The target was an Imm26 family immunity protein from Flavobacteriales, with the sequence: MSLNYCEEKEGNIFFIPLFLPNNIKNNRKSYFRYKFDVNNKYAFGRLIEVDKSGGDLIEIFNYVGNIPSNANVIIESGLMFKPLHMAMAFSKKRWRFIFDNPKYNRNKDSNYQNISFLLGDEDKPILWQGGQKKPYKGNMKLYDRWIVYPPTKLEDMIREKITN

The starting design was an 89-residue minibinder: SILKRLFEQLMDIYDKINTGVSEKELEKLEGELDRVVRELKKAAAEVEERIRRRGDEGSEEALKDIFRIDVLFELIREVRKAIREERRQ

Here is the predicted structure of the unmutated complex.
Amino acid sequence: MSLNYCEEKEGNIFFIPLFLPNNIKNNRKSYFRYKFDVNNKYAFGRLIEVDKSGGDLIEIFNYVGNIPSNANVIIESGLMFKPLHMAMAFSKKRWRFIFDNPKYNRNKDSNYQNISFLLGDEDKPILWQGGQKKPYKGNMKLYDRWIVYPPTKLEDMIREKITN
Amino acid sequence: SILKRLFEQLMDIYDKINTGVSEKELEKLEGELDRVVRELKKAAAEVEERIRRRGDEGSEEALKDIFRIDVLFELIREVRKAIREERRQ
Repeated sequence: MSLNYCEEKEGNIFFIPLFLPNNIKNNRKSYFRYKFDVNNKYAFGRLIEVDKSGGDLIEIFNYVGNIPSNANVIIESGLMFKPLHMAMAFSKKRWRFIFDNPKYNRNKDSNYQNISFLLGDEDKPILWQGGQKKPYKGNMKLYDRWIVYPPTKLEDMIREKITN
Repeated sequence: SILKRLFEQLMDIYDKINTGVSEKELEKLEGELDRVVRELKKAAAEVEERIRRRGDEGSEEALKDIFRIDVLFELIREVRKAIREERRQ
């Protein structure tokens, strides 16, 4: 049975297949024609903020399993990681949106104003926090670095997390 | 824009490294990475010169440009780390 996908939109929940190949021989340039089945092993995330030149901001949930009938079990499971950035997975249709959330508010639902990253050399770092950027003078260990992950790397990180 | 193209190229290289490539493929990808690094350094120098000429170091435009360049340098560091890790296997 085919799944009913929804659009790429901030607040919408996407699945992360944990069973796709990530070796060069079997990996595809695009998954547009791939047929996903509800009865497979997935992780799930929510798109917080679209950024196609700096990485989409996402959060990945603790729930791992088949695609559930609704998003509540996913959201209520809590976060597997602090929010992070990703690129390429949506454009390749490797990760696809399955639940919409028309009432999404990123400040309330994803704590957006408190999401923070550091960039730049240690002598001139920039703090990005909740969409604002400013020069930073402080303890560099208080915040994560702005790293943008491809989907294959994030899938490996998820597999490692769920086996430990 | 050139920064967006460089971002997409870096992400494509990074994704490929994670697929378990051969040393021959790694050498090719490292060559592609070196070209991206040269282009980024040129773009960064042009941005720095423009900011210096205008005296607008604290403006939103200048901070946005510096931010995008810093994202790309962070990504380059991650890609080089990935190459080193792949060669260790």

All structures and binding effects described here were predicted by computation, and none was measured.

The first round indicated that if p.Asp70Phe and p.Glu78Leu were made in the binder, binding would probably be compromised relative to the template, meaning the best design so far. Both sites lay in helix 3. Phe70 kept the aspartate's contacts with target Leu119 and Gly120 and added Ile126, while Leu78, like the glutamate, rested against target Ile147. These contacts did not explain the setback, and the starting design remained the template.

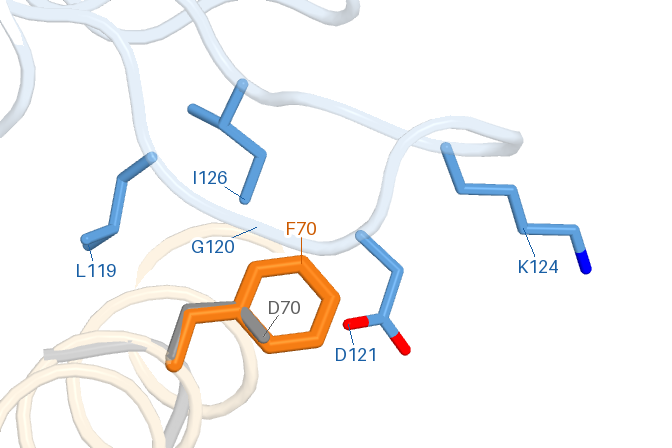
The p.Asp70Phe site with target Leu119, Gly120 and Ile126, showing the old side chain in gray, the new one in orange and target residues in blue. Only one of the repeated predictions is pictured each time, with dashes for its possible hydrogen bonds; some don't hold up in repeat predictions, and the text doesn't count them.

When p.Thr19Arg and p.Val71Ala were put into the binder in round 2, predicted affinity held. In helix 1, Arg19 stayed against target Asn22, Asn23 and Ile24 but lost Asn27. Its main-chain hydrogen bond to Ile24, which required no particular side chain, survived. In helix 3, the smaller Ala71 only grazed target Leu119 and Trp146, where valine had nestled. Neither substitution was kept.

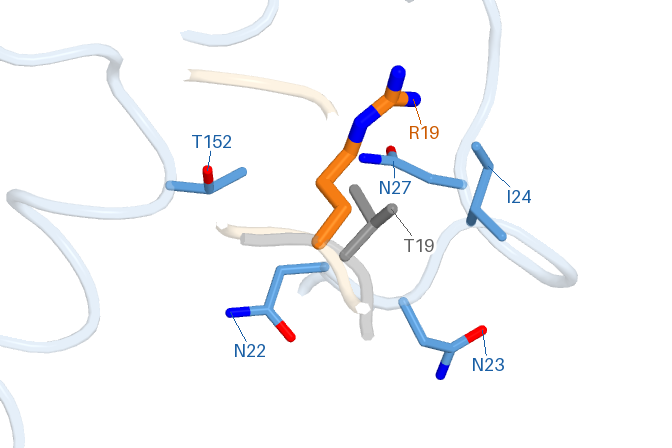
The p.Thr19Arg site with target Asn22, Asn23, Ile24 and Asn27.

Round 3 evaluated p.Leu75Gln, and the result was predicted to bind more tightly than the template. Leucine at this helix 3 position had scarcely reached target Val148, whereas glutamine lay against it and hydrogen-bonded to its backbone. The gain plausibly came from giving a main-chain polar group a partner, which a hydrocarbon side chain could not do. This design became the template.

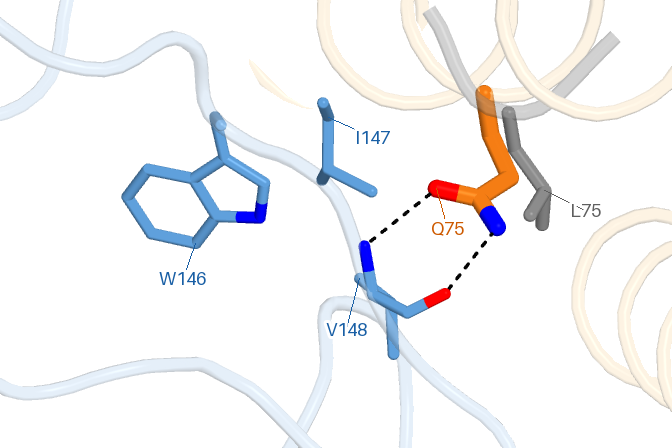
The p.Leu75Gln site with target Trp146, Ile147 and Val148.

If p.Met11Ile and p.Val21Ile were made, round 4 suggested, binding would probably be little changed. In helix 1, Ile11 retained the methionine's contacts with target Ala87, Met88, Val148 and Pro150 but not Tyr149. In the binder's loop, Ile21 settled against target Ile24, which valine had only brushed. These small hydrophobic changes may have cancelled or mattered little, and the template stood.

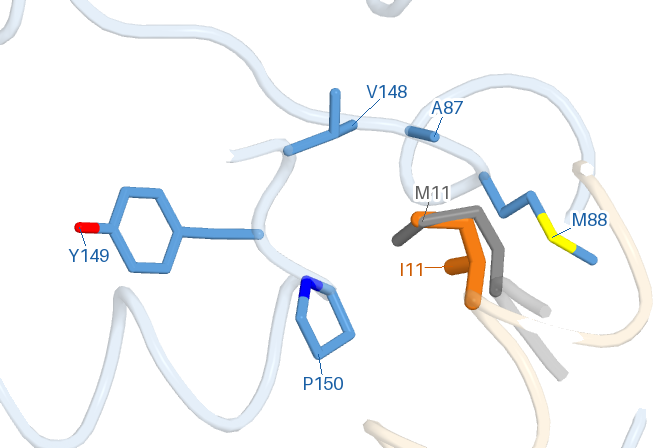
The p.Met11Ile site with target Ala87, Met88, Val148, Tyr149 and Pro150.

When p.Glu74Met was introduced in round 5, computed affinity fell. Glu74, in helix 3, had formed a salt bridge with target Arg145 and a hydrogen bond to the backbone of target Gly120. Methionine still touched target Leu119 and Arg145 and added Trp146, but made neither polar interaction. The extra nonpolar contact apparently could not compensate, and glutamate was retained.

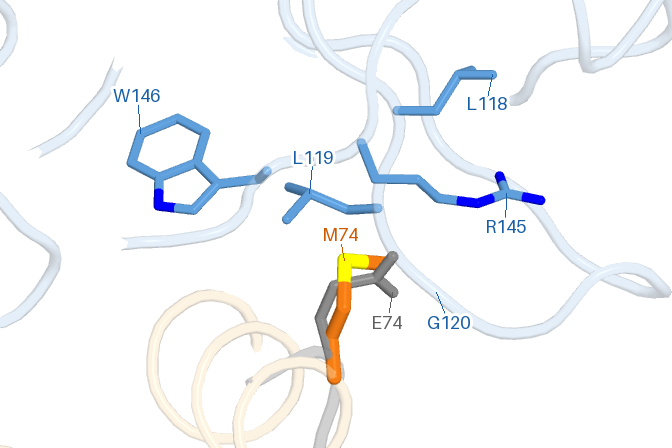
The p.Glu74Met site with target Leu119, Gly120, Arg145 and Trp146.

Round 6 examined p.Tyr14Trp, which gave a looser predicted binder than the template. The larger ring in helix 1 kept target Tyr149 and Pro150 and reached Ile147. Elsewhere, however, binder Phe7 lost target Lys52 and Ser53, and binder Thr19 lost its main-chain bond to target Ile24. Accommodating the indole may have disturbed the seating of the helix, and it was not adopted.

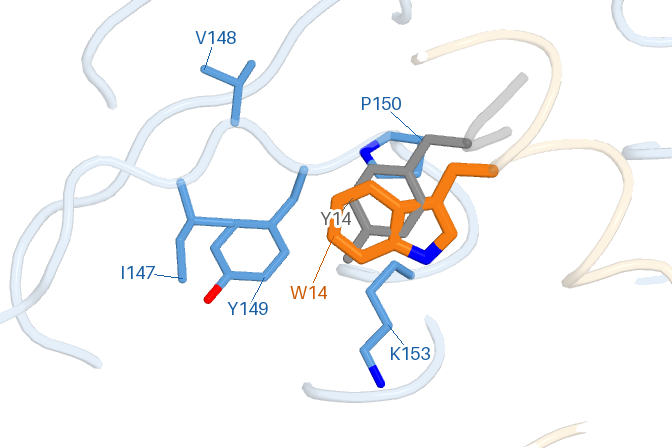
The p.Tyr14Trp site with target Ile147, Tyr149 and Pro150.

Were p.Val71Tyr made, as in round 7, binding would probably suffer. Valine had leaned on target Trp146, whereas tyrosine lay against target Gly54 and hydrogen-bonded to the backbone there and at Ser53. Binder Phe67 and Glu74 meanwhile lost target Trp128 and Leu119, respectively. Since alanine had been tolerated in round 2, excess bulk seemed the likeliest problem, and valine stayed.

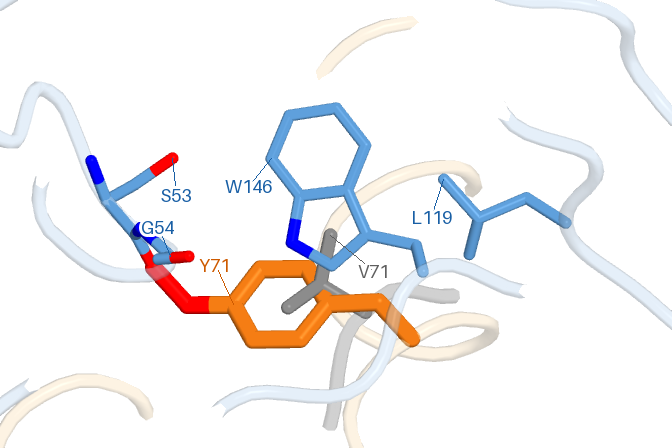
The p.Val71Tyr site with target Ser53, Gly54, Leu119 and Trp146.

When p.Asp70Val and p.Glu74Ile entered the binder together in round 8, predicted affinity fell sharply. Both new side chains touched target Leu119, as their predecessors had, but Ile74 gave up the salt bridge to target Arg145 and the hydrogen bond to Gly120. That loss echoed round 5, although the larger decline could not be assigned to either substitution alone. Both were discarded.

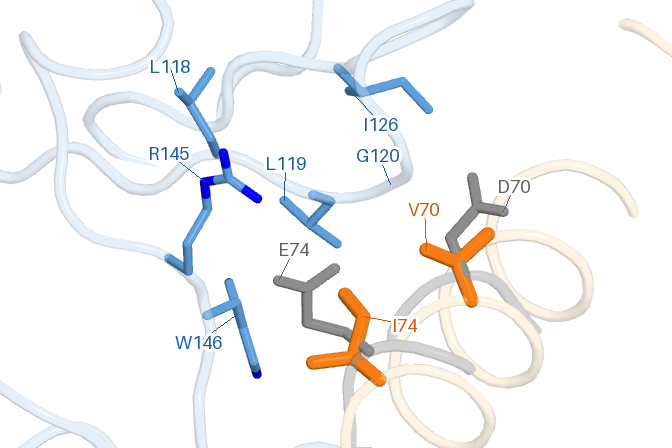
The p.Glu74Ile and p.Asp70Val sites with target Leu119, Gly120 and Arg145.

In round 9 it was p.Phe7Leu with p.Met11Val that was evaluated, and the design was predicted to bind about as tightly as the template. In helix 1, Leu7 kept target Ser53, Gly54 and Val148 but released Lys52 and Ala87, while Val11 lost only target Tyr149. New contacts, including binder Lys4 with target Lys52 and binder Glu8 with target Met88, may have compensated for the smaller side chains. The template was unchanged.

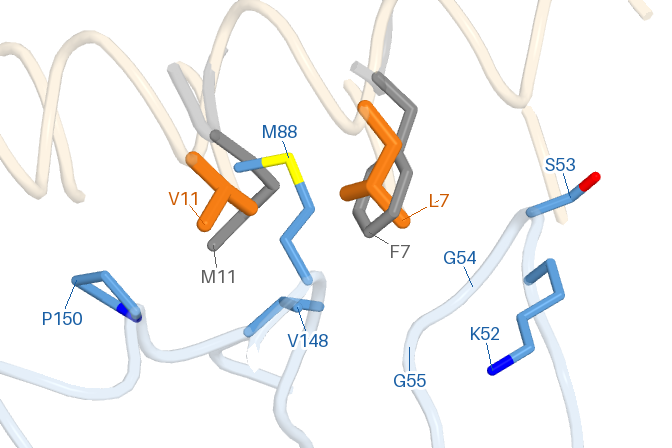
The p.Phe7Leu and p.Met11Val sites with target Ser53, Gly54, Met88 and Val148.

If p.Asp15Gln were made, according to round 10, binding would probably be unaffected. Glutamine preserved this helix 1 position's contacts with target Met88 and Pro150 but lacked the aspartate's salt bridge to target Lys92 and hydrogen bond to Thr152. Those interactions therefore seemed to contribute little, perhaps because water competed for the same groups. The substitution was not carried forward.

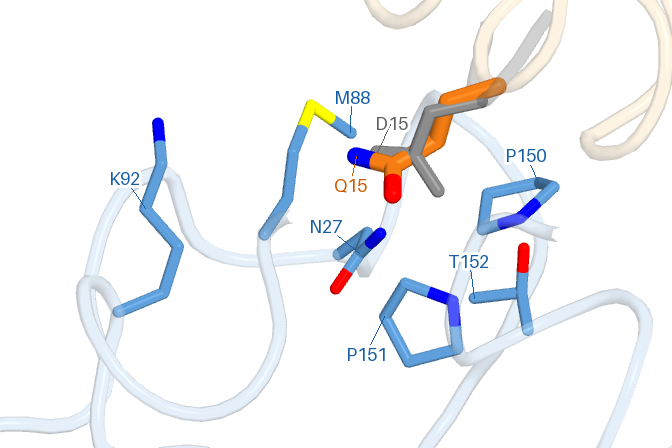
The p.Asp15Gln site with target Met88, Lys92, Pro150 and Thr152.

When p.Glu78Leu was put in alone in round 11, modelled affinity dropped steeply. Either side chain lay against target Ile147, so the local contact offered no explanation. One helical turn away, however, binder Glu74 lost its contact with target Leu119 and its hydrogen bond to Gly120, suggesting an indirect effect. Glutamate was kept, and the result hinted that this leucine had also been a liability in round 1.

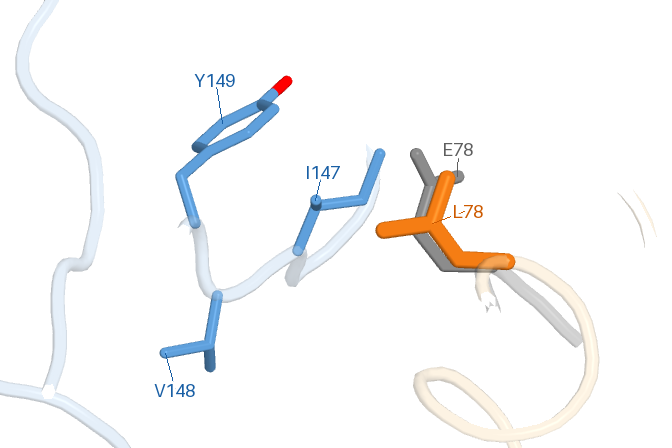
The p.Glu78Leu site with target Ile147, Val148 and Tyr149.

Round 12 assessed p.Phe7Met with p.Tyr14Phe, and the design was expected to bind more loosely than the template. Phe7 had spanned target Lys52, Ser53, Gly54, Ala87 and Val148, of which methionine retained only Ser53. Phe14, lacking the hydroxyl, kept target Pro150 but lost Tyr149. Thinner packing along helix 1 was a plausible cause, though the two effects could not be separated. Neither substitution was retained.

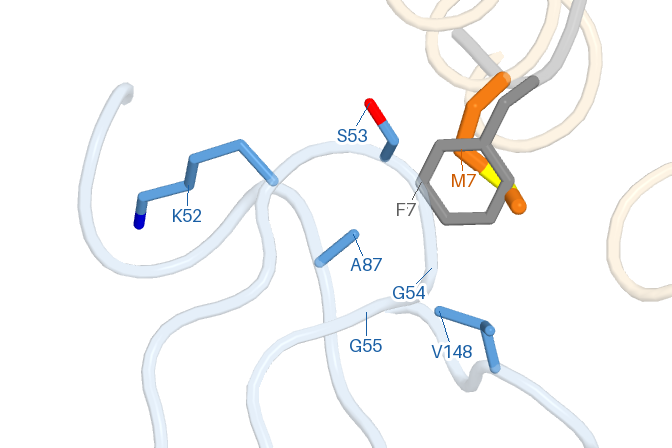
The p.Phe7Met site with target Lys52, Ser53, Gly54, Ala87 and Val148.

Were p.Phe67Ile made, round 13 indicated, binding would probably be weakened. The phenyl ring in helix 3 had sat among target Leu119, Trp128, Lys133 and Trp146, and isoleucine reached only Lys133. Binder Glu74 also lost its hydrogen bond to target Gly120. A short, branched side chain apparently could not replace a broad ring against the tryptophans, so phenylalanine stayed.

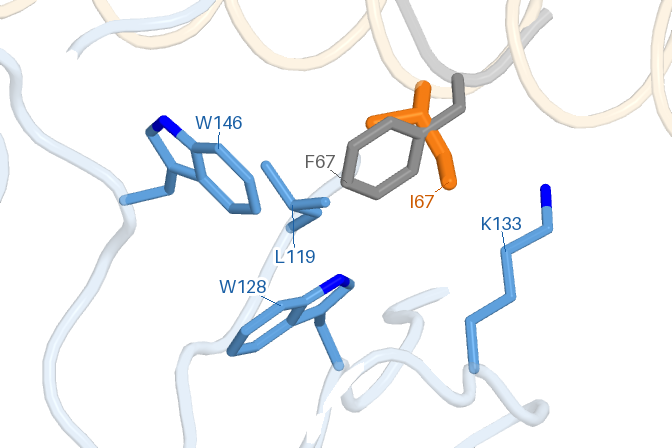
The p.Phe67Ile site with target Leu119, Trp128, Lys133 and Trp146.

When p.Glu74Gln was introduced in round 14, predicted affinity held steady. Glutamine exchanged the salt bridge for a hydrogen bond to target Arg145, and bonded to the target backbone at Trp146 instead of Gly120. Set beside the methionine and isoleucine variants, this suggested that position 74 needed hydrogen bonding more than negative charge. The template kept its glutamate.

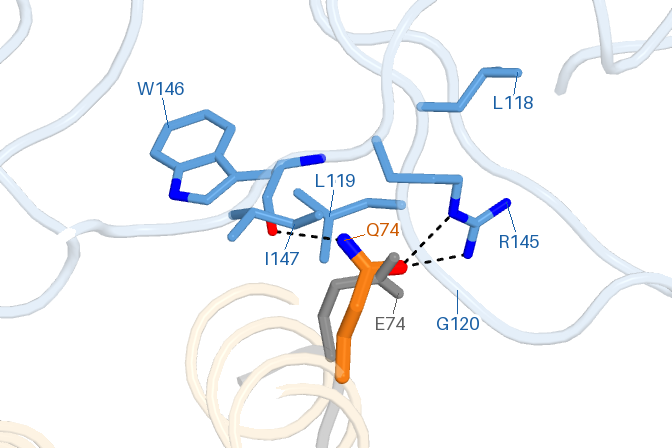
The p.Glu74Gln site with target Gly120, Arg145 and Trp146.

Round 15 evaluated p.Thr19Arg with p.Arg68His, yielding a tighter predicted binder than the template. Arg19 retained target Asn22, Asn23 and Ile24 and added Thr152, though the main-chain bond to Ile24 disappeared. In helix 3, Arg68 had hydrogen-bonded to target Ser53, whereas histidine bonded to target Asp51 and lay against both. Binder Phe7 and Val71 also gained target Gly55 and Gly54, respectively. A closer fit to this target loop may have helped, particularly as Arg19 had brought no gain alongside Ala71, but neither substitution was tested alone. Both entered the template.

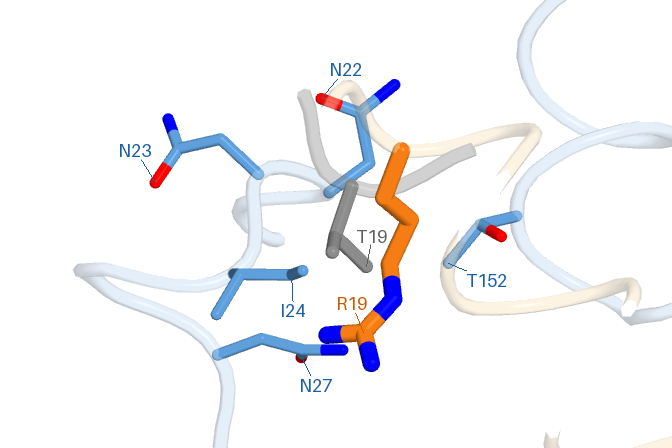
The p.Thr19Arg site with target Asn22, Asn23, Ile24 and Thr152.

If p.Glu74Ile and p.Gln75Ser were made in this template, as in round 16, binding would probably be compromised. Ile74 traded the polar links to target Gly120 and Arg145 for nonpolar contact with Leu119 and Trp146. Ser75 hardly reached target Val148 and, presumably being too short, made no bond to its backbone. Either loss could have contributed, and the pair was set aside.

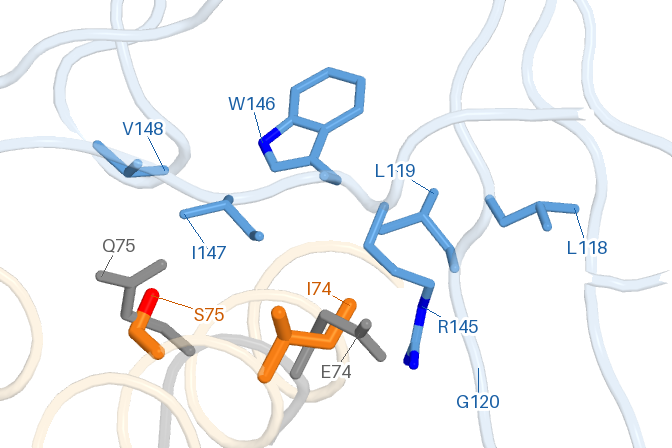
The p.Glu74Ile and p.Gln75Ser sites with target Gly120, Arg145 and Val148.

When p.Phe7Tyr and p.Asp12Tyr were put into helix 1 in round 17, computed affinity declined. Tyr7 kept most of the phenylalanine's contacts and hydrogen-bonded to the backbone of target Gly55, while position 12 only skimmed target Met88 with either side chain. The contacts left this outcome unexplained, and neither substitution was adopted.

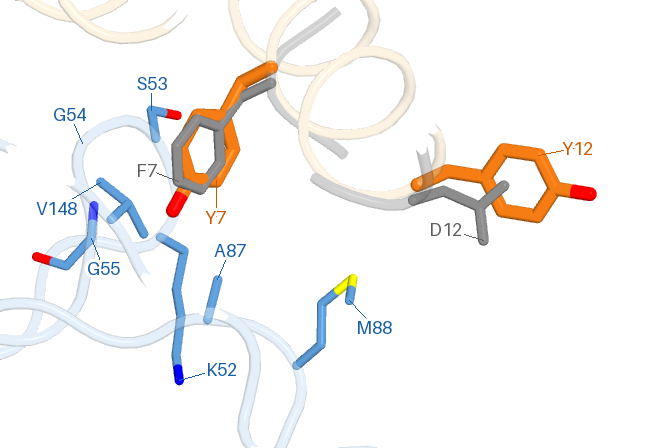
The p.Phe7Tyr and p.Asp12Tyr sites with target Gly54, Gly55, Ala87 and Met88.

The best design, from round 15, carried p.Thr19Arg, p.Arg68His and p.Leu75Gln. It had a confidently modelled interface and was predicted to bind more tightly than the starting design. Its sequence was: SILKRLFEQLMDIYDKINRGVSEKELEKLEGELDRVVRELKKAAAEVEERIRRRGDEGSEEALKDIFHIDVLFEQIREVRKAIREERRQ

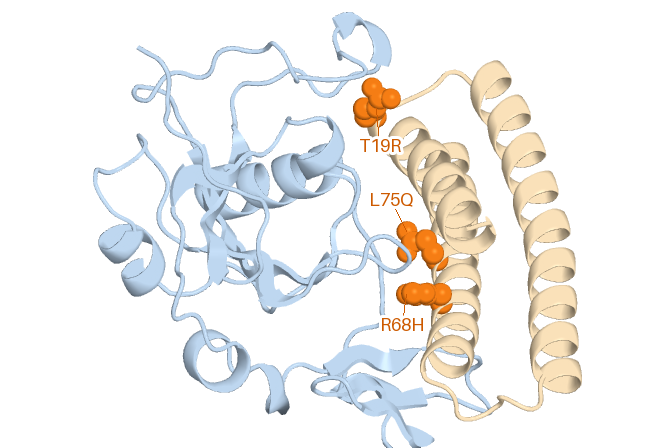
The final complex, with the target in pale blue, the binder in pale orange and side chains differing from the start as orange spheres.

Taken together, the predictions favored a binder that combined hydrophobic packing with hydrogen bonds to the target's loops. On helix 3, they favored an aromatic Phe67 against target Trp128 and Trp146, a small side chain at 71, glutamate or glutamine at 74 to engage target Arg145 and nearby backbone, and Gln75 to reach the backbone of target Val148. Binder His68, facing target Asp51, was favored in combination with binder Arg19. On helix 1, Phe7, Met11 and Tyr14 covered the target surface from Ser53 across Ala87 to Pro150, with smaller branched residues tolerated at 7 and 11 and the charge at 15 dispensable.

The predictions disfavored nonpolar replacements at binder positions 74 and 78, isoleucine at 67, and greater bulk at 14 or 71, as well as methionine or tyrosine at 7 in the pairs tested. Additional contacts did not by themselves improve predicted binding, and several side chains that gained them did so while neighbouring binder residues lost theirs.